The target is very-short-patch-repair endonuclease.

Target sequence: MLSKKLIYQMRSELLSHITDAEIATGNNCARLGYKVIYQQPITTGRKLYFADIYLPDIKTIVECDGGYHFTAKQRRKDGNRSAGIWRLGYHVVRLSNHDARDINKVKAKIDMILRKARGRR

Starting nanobody (VHH), numbered sequentially along the chain: QVQLQESGGGLVQPGGSLRLSCTASESISSLLRIGWYRQISGKERELVARIAKVYGSTDYSDSVKGRFTITRDNTKNTVYLQMNSLKRGDTAVYYCNALELEGDFVPRIWGQGTQVTVSS

Computed backbone of the complex, before any changes:
């Protein structure tokens, strides 16, 4: 298990390389009234993921296409990450870089995921 | 919100050198990153160089690698761009830019710009 100090250092490094798409997504989510956490660490068993954008009030992760930064420890297949994250009860929204810049599309994608979640209950 | 002030621009001959300065109104340790963009007349702003908050890692555009060096002085809240072996194609307005994490937002902060002209 990684120490809290090491996780914070890894998060700080990722934040230093925040992409335009991640900035646009986070700012649009904030404009919609959500609290926003950037590079949220999520542990699933032995694996550590950093979610691009996390909206804690609705337990929702928003991930951007193409905003990719390499470290050896964080390069993982998207399929494995998604499966582990869903088992922990997180909602996951994926946005293209283009859609990240359109607050109405961001809102629509979030609203759709939350609507589907309420429909499952 | 931090404010940025550039200085050090001017007229220089090809092959010459200049050093640009960007002074922040608050501690630069609070910024996610800080650096330089330039706008060549008739074109969009492009990255020149930037330096990250935590470990001081640097990124340079390919067109300036080996010629330009970004450094910072945390005690003066200042970053510098040392520009060597200047070419006529380096003529542009140079802007300091910073990213700040401000609650739930990441605003981009720009200076007013400083002109660099490379001409004989």
């Amino acid at each position: 298990m990684l120490s809290k100090k090491l996780i914070y250092q890894m998060r700080s490094e990722l934040l230093s390389h925040i992409t335009d798409a991640e900035i646009a997504t986070g700012n649009n989510c904030a404009r919609l009234g959500y609290k926003v956490i950037y590079q949220q660490p999520i542990t699933t068993g032995r694996k550590l993921y950093f979610a691009d954008i996390y909206l804690p009030d609705i337990k929702t992760i928003v991930e951007c296409d193409g905003g990719y930064h390499f470290t050896a420890k964080q390069r993982r297949k998207d399929g494995n990450r998604s499966a582990g994250i869903w088992r922990l009860g997180y909602h996951v929204v994926r946005l293209s870089n283009h859609d990240a810049r359109d607050i109405n599309k961001v809102k629509a994608k979030i609203d759709m995921i939350l609507r589907k979640a309420r429909g499952r209950r | 919100q931090v404010q940025l002030q550039e200085s050090g621009g001017g007229l220089v001959q090809p092959g010459g050198s200049l050093r640009l300065s960007c002074t922040a109104s608050e501690s630069i340790s609070s910024l996610l990153r800080i650096g330089w963009y330039r706008q060549i007349s008739g074109k969009e702003r492009e990255l020149v160089a930037r330096i990250a908050k935590v470990y001081g890692s640097t990124d340079y555009s390919d067109s300036v690698k080996g010629r330009f060096t970004i450094t910072r002085d945390n005690t003066k809240n200042t970053v510098y761009l040392q520009m060597n072996s200047l070419k006529r194609g380096d003529t542009a307005v140079y802007y300091c830019n910073a990213l700040e994490l401000e609650g739930d937002f990441v605003p981009r902060i720009w200076g007013q710009g400083t002109q660099v002209t490379v001409s004989s």

All structures and binding outcomes here are computed predictions rather than measurements.

## Trial 1: V54P+F105L

Relative to the starting nanobody, V54P+F105L makes the predicted interaction far weaker. Originally, binder V54 in CDR2 rests against target S12, and binder F105 in CDR3 covers the target's helical residues N27, A30 and R31. The variant cannot be placed reliably on the target. Proline may restrict the loop, or leucine may cover the helix less well than a ring. The starting sequence remains the template, the best design so far, on which the next trial is built.

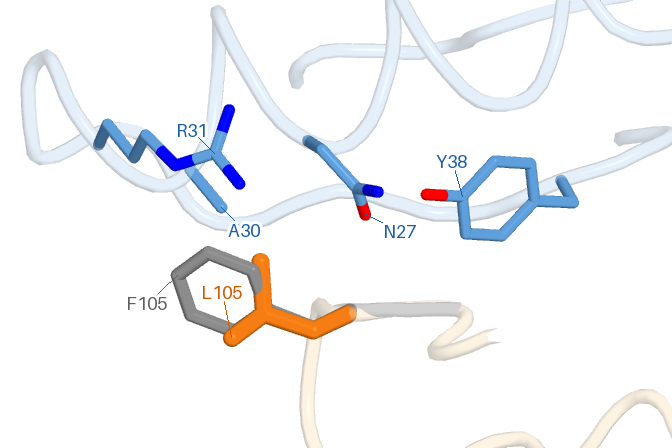
Binder replacement F105L, with the old side chain in gray, the new one in orange and target N27, A30, R31 and Y38 in blue. In every panel, a dashed line is a polar contact in that particular model; the text follows the consensus of the predictions, so the two can differ.

## Trial 2: A52Y+D104W

Due to A52Y+D104W, the modelled interaction is reinforced. Binder A52 only grazes target S16, whereas the longer tyrosine packs against both S16 and H17. Binder W104 keeps aspartate's contacts with target K35 and V36 and its main-chain hydrogen bond to target Y38, but gives up a hydrogen bond to the V36 backbone. Added aromatic surface plausibly explains the gain, though the two contributions are not separated. Both replacements enter the template.

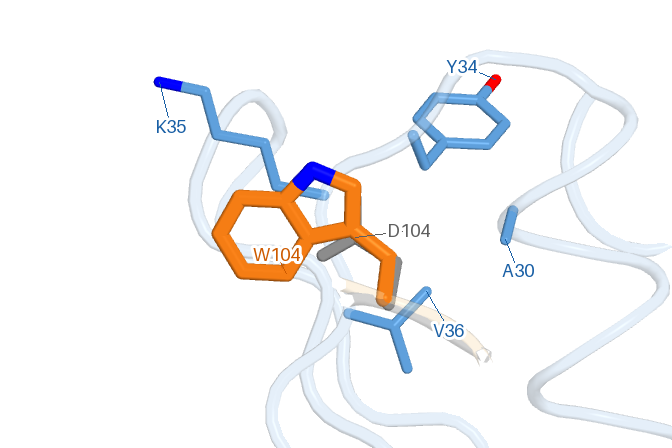
Binder replacement D104W beside target Y34, K35 and V36.

## Trial 3: W104N

Once W104N is made, the predicted interaction stays about as strong as in the template. Asparagine retains the contacts with target K35, V36 and Y38 and restores the hydrogen bond to the V36 backbone. A large ring therefore seems dispensable here, perhaps because that bond compensates for the smaller surface. The template keeps W104.

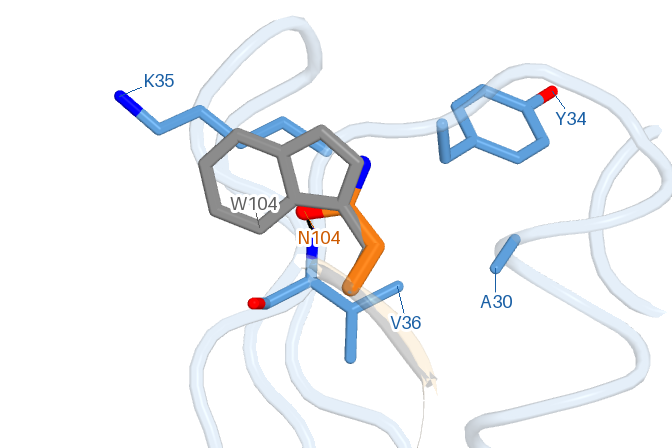
Binder replacement W104N beside target Y34, K35 and V36.

## Trial 4: R33K+F105Y

R33K+F105Y is predicted to give a much worse binder. In the template, R33 of CDR1 hydrogen-bonds to the backbone of target S16 and I18, while F105 lies on the helix around target A30. No dependable binding arrangement emerges for the variant. Lysine is shorter than arginine and lacks its branched set of hydrogen-bond donors, and tyrosine adds a hydroxyl that needs room. Either could be responsible, and neither is kept.

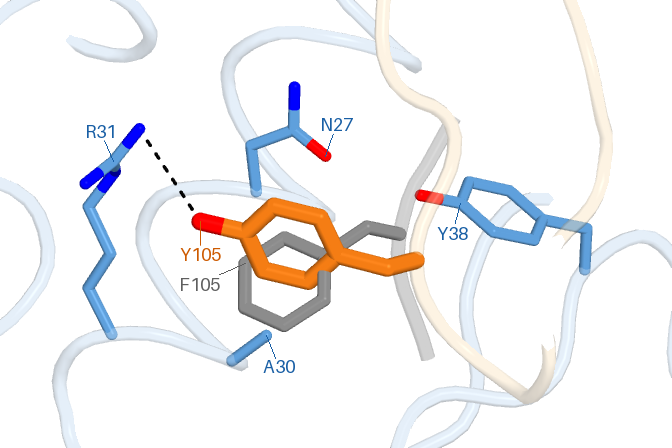
Binder replacement F105Y with target N27, A30, R31 and Y38.

## Trial 5: W104E

With W104E, predicted affinity for the target worsens sharply. Glutamate still touches target K35 and keeps the main-chain bond to target Y38, but no longer packs against target V36. Aspartate, asparagine and tryptophan all make that contact, so its loss is a reasonable explanation. Placing a negative charge near a lysine is evidently not enough, and W104 stays.

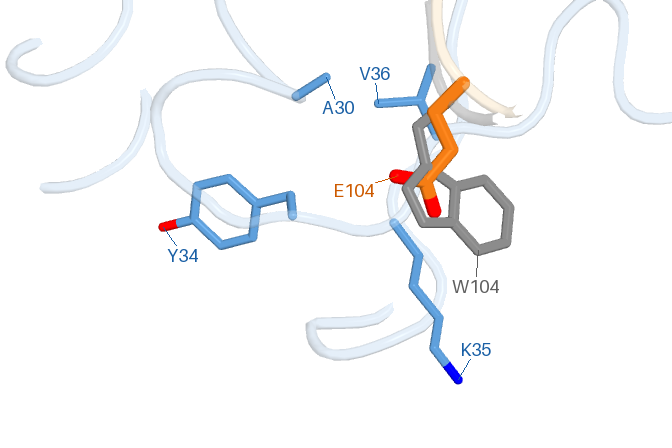
Binder replacement W104E near target Y34, K35 and V36.

## Trial 6: L32H

The predicted effect of L32H is to weaken binding greatly. Binder L32 in CDR1 only brushes target L15, S16 and I18, yet with histidine the complex becomes uncertain. Such light contacts do not explain so large a loss. Leucine may help shape the loop or suit the nonpolar surroundings better than a polar ring, and it is retained.

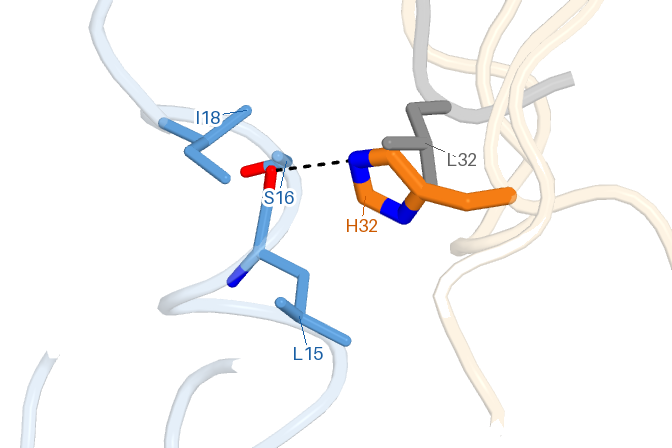
Binder replacement L32H near target L15, S16 and I18.

## Trial 7: Y55D

Relative to the template, Y55D makes the computed interaction weaker. Binder Y55 in CDR2 leans on target E13. Aspartate replaces this packing with a negative charge close to the negatively charged glutamate, so repulsion is a likely cause. The template is unchanged.

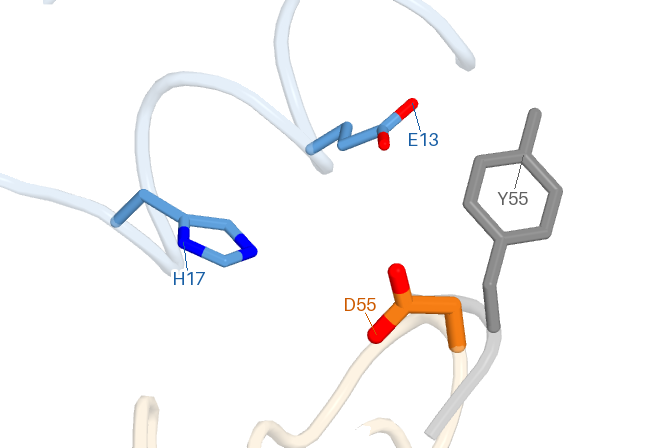
Binder replacement Y55D with target E13 and H17.

## Trial 8: V54A+Y55G

As a result of V54A+Y55G, the predicted interaction is strengthened. In the current template, V54 contacts target S12 and E13, and Y55 also contacts E13. Afterwards, alanine touches only E13, and glycine has no persistent contact with the target. The contacts alone do not account for the gain; smaller residues may let CDR2 settle more comfortably against the helix. Both replacements are carried forward.

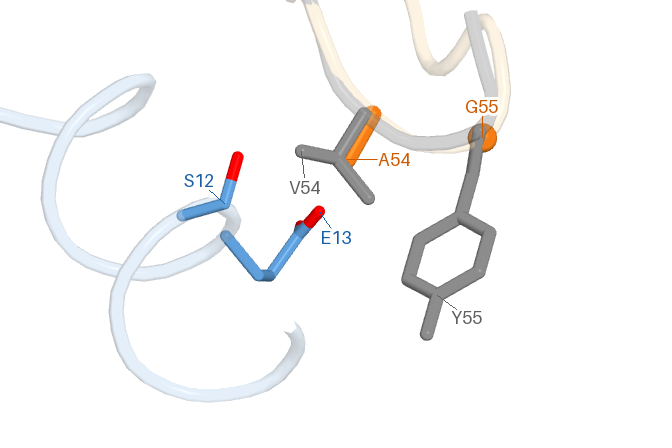
Binder replacements V54A+Y55G beside target S12 and E13.

## Trial 9: R33Y+F105W

Once R33Y+F105W is made, the modelled interaction is severely undermined. The nanobody no longer has a well-defined position on the target. Tyrosine is unlikely to reproduce the bonds from binder R33 to the backbone of target S16 and I18, and tryptophan may be too bulky for the site on target N27, A30 and R31. The pair is discarded.

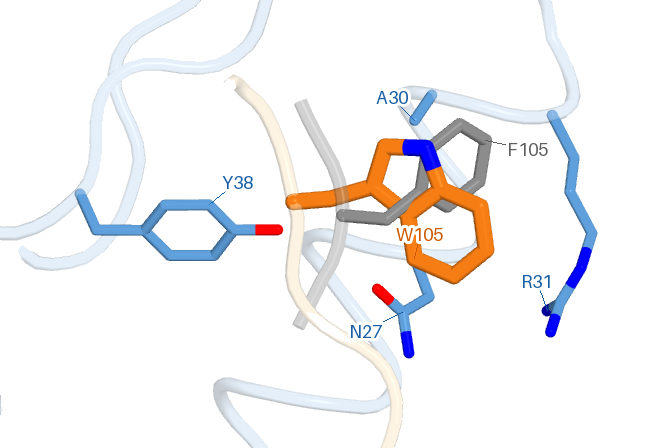
Binder replacement F105W, with the variant laid onto the earlier design's pose, beside target N27, A30, R31 and Y38.

## Trial 10: R33K+Y52F

R33K+Y52F is expected to yield a far poorer binder. Both replacements look conservative, yet no convincing complex results. Phenylalanine removes only the hydroxyl from binder Y52, which lies against target S16 and H17. Lysine keeps the charge of binder R33 but alters its hydrogen-bonding geometry. This second loss with R33K casts suspicion on lysine without isolating it, and the template keeps R33 and Y52.

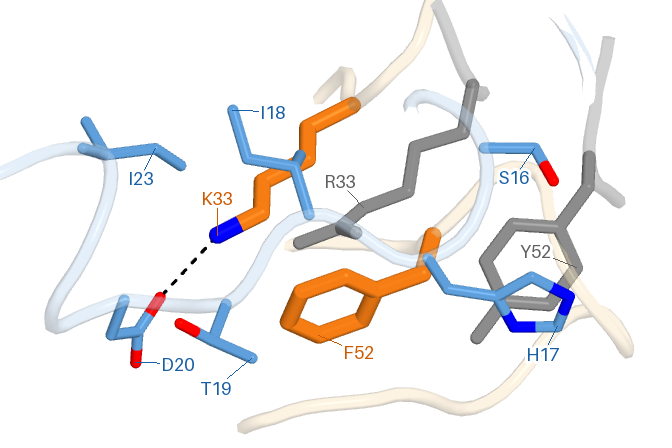
Binder replacements R33K+Y52F with target S16, H17, I18 and D20.

## Trial 11: L32Q+F105T

With L32Q+F105T, computed affinity falls steeply. In the present template, L32 packs against target L15, and F105 still covers target N27, A30 and R31. The variant makes both binder positions more polar and has no reliable placement. Loss of nonpolar packing at either site could explain this, and neither replacement is adopted.

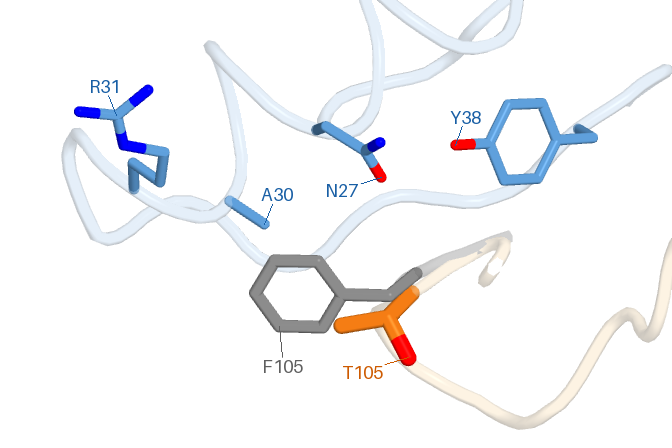
Binder replacement F105T with target N27, A30, R31 and Y38.

## Trial 12: L32E+Y52T

What L32E+Y52T does to predicted binding is weaken it drastically. The variant's contacts are too uncertain to describe. Glutamate would bring a charge to where leucine meets the nonpolar target L15, while threonine is probably too short to span target S16 and H17 as tyrosine does. The template stands.

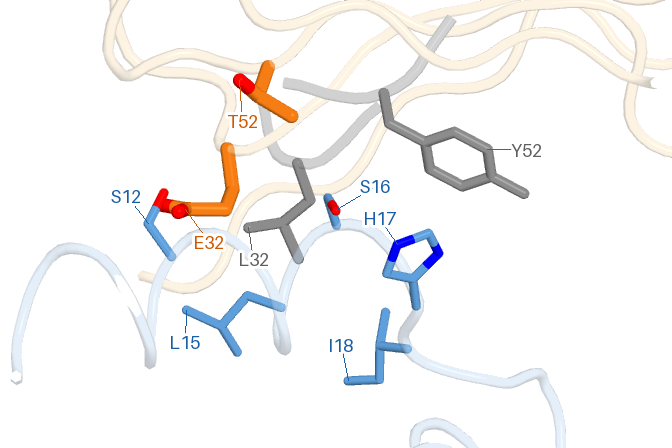
Binder replacements L32E+Y52T beside target L15, S16, H17 and I18.

## Trial 13: R33W+L99I

Compared with the template, R33W+L99I makes the modelled interaction much weaker. Before the change, binder R33 bonds to the target backbone and binder L99 in CDR3 rests on target I23; afterwards, no trustworthy arrangement is found. Tryptophan is a rigid, bulky substitute for arginine, and isoleucine branches closer to the main chain than leucine. Either shape could disturb the fit, and both are dropped.

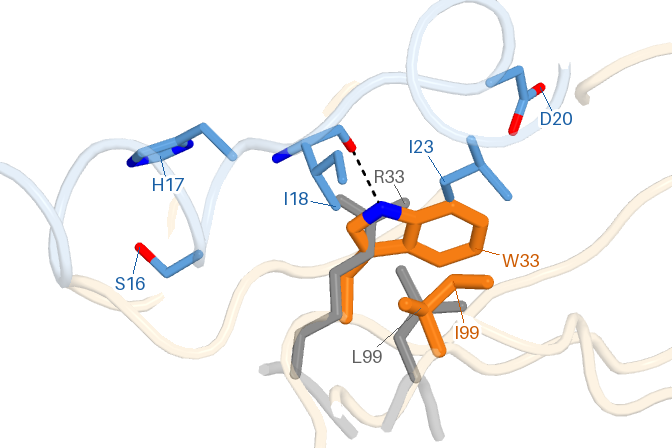
Binder replacements R33W+L99I with target S16, I18, D20 and I23.

## Trial 14: S57G+L101F

Due to S57G+L101F, the predicted interaction is greatly undermined. Glycine loses the faint contact of binder S57 with target H17, while phenylalanine packs against target Y38 as leucine does. Other losses appear at a distance: binder A54 leaves target E13, and binder W104 loses its main-chain bond to Y38. The larger ring or a more flexible CDR2 may shift the whole nanobody. Neither replacement is kept.

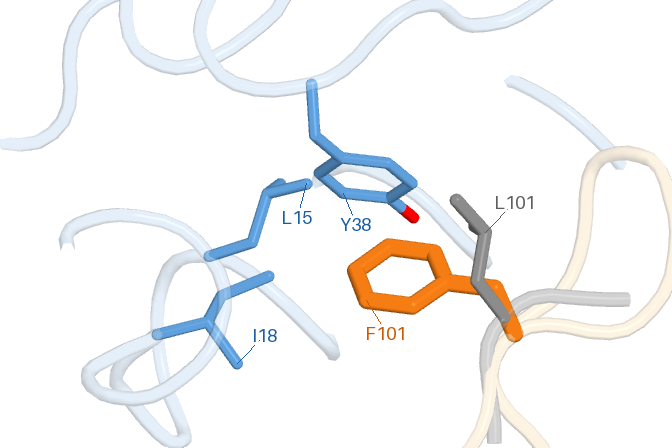
Binder replacement L101F near target L15, I18 and Y38.

## Trial 15: S57L+F105Y

Once S57L+F105Y is made, the computed interaction is far weaker. Binder L57 merely skims target E13 and H17. Binder Y105 stays on target N27 and A30 and gains a hydrogen bond to the A30 backbone, but loses its packing against target R31. The new bond may not repay that loss, although leucine could also contribute. The template keeps S57 and F105.

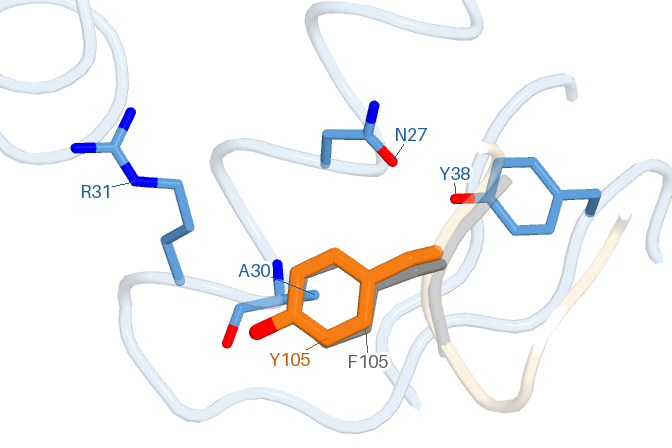
Binder replacement F105Y beside target N27, A30, R31 and Y38.

## Trial 16: K53G

K53G is predicted to give a better binder. Lysine and glycine at this CDR2 position both make only glancing contact with target S16, so direct contacts do not explain the improvement. Glycine may allow a more favorable loop conformation, or it may help to remove a long, charged side chain that has no strong target partner. K53G joins the template.

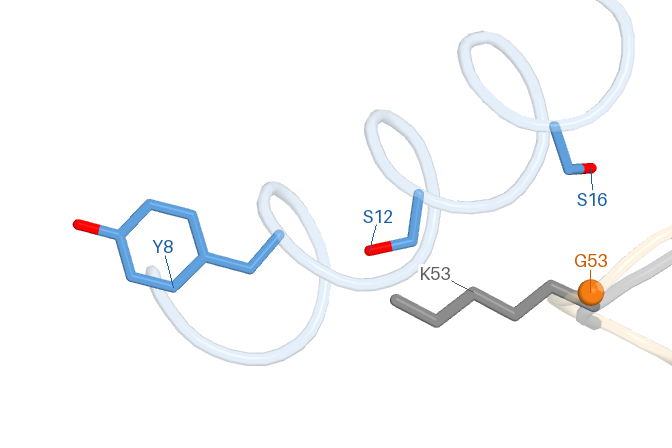
Binder replacement K53G near target Y8, S12 and S16.

## Trial 17: L99W

With L99W, predicted affinity worsens greatly. Tryptophan still contacts target I23, but binder L32 loses its packing on target L15, binder A54 loses its current partner, target S12, and binder W104 loses its main-chain bond to target Y38. Losses across all three CDRs suggest that the large ring props the surfaces apart. L99 is retained.

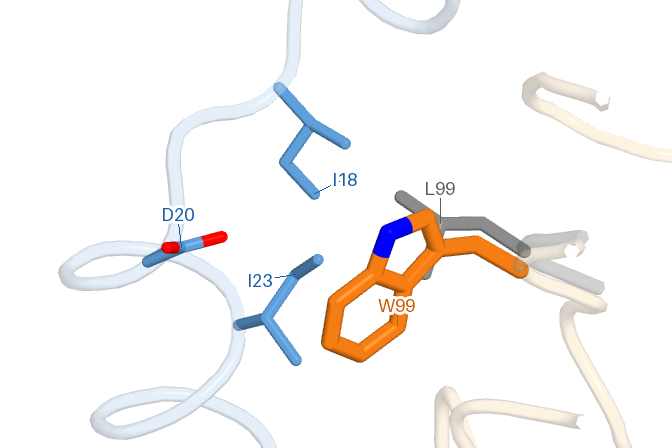
Binder replacement L99W with target I18, D20 and I23.

## The resulting design

The best design overall carries A52Y+K53G+V54A+Y55G+D104W. It has a confidently modelled interface and is predicted to bind far better than the starting nanobody.

Final sequence: QVQLQESGGGLVQPGGSLRLSCTASESISSLLRIGWYRQISGKERELVARIYGAGGSTDYSDSVKGRFTITRDNTKNTVYLQMNSLKRGDTAVYYCNALELEGWFVPRIWGQGTQVTVSS

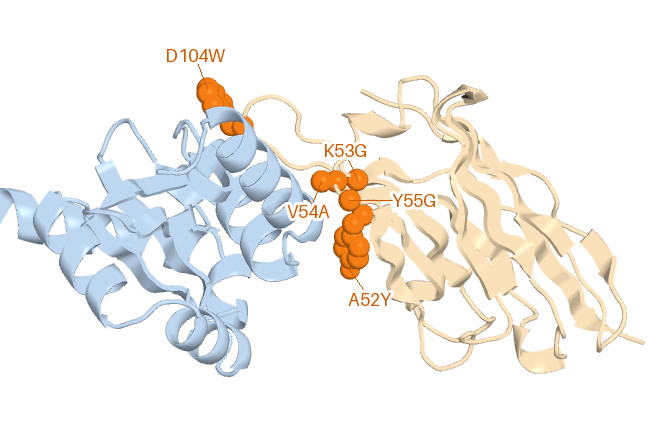
The whole final complex, with the target in pale blue, the binder in pale orange and side chains that differ from the start as orange spheres.

The predictions favor a CDR3 with closely fitted nonpolar side chains: binder L99 on target I23, L101 on Y38, and F105 across N27, A30 and R31. At binder position 104, tryptophan and asparagine serve about equally, both reaching target K35 and V36. Binder V106 packs on target I23 and Y38 and bonds through its main chain to N27, while binder R108 forms a salt bridge with target D20; neither is varied in these trials.

In CDR1, the predictions favor L32 against target L15 and R33 bonded to the backbone of target I18. In CDR2, they favor Y52 against target S16 and H17, followed by small residues at binder positions 53 to 55.

They disfavor histidine at binder position 32, aspartate at 55 near target E13, tryptophan at 99 and glutamate at 104. Every variant that alters binder R33 or F105 is also predicted to bind far worse. Each of those carries a second replacement, so the evidence is indirect, but it favors keeping both the arginine and the phenylalanine.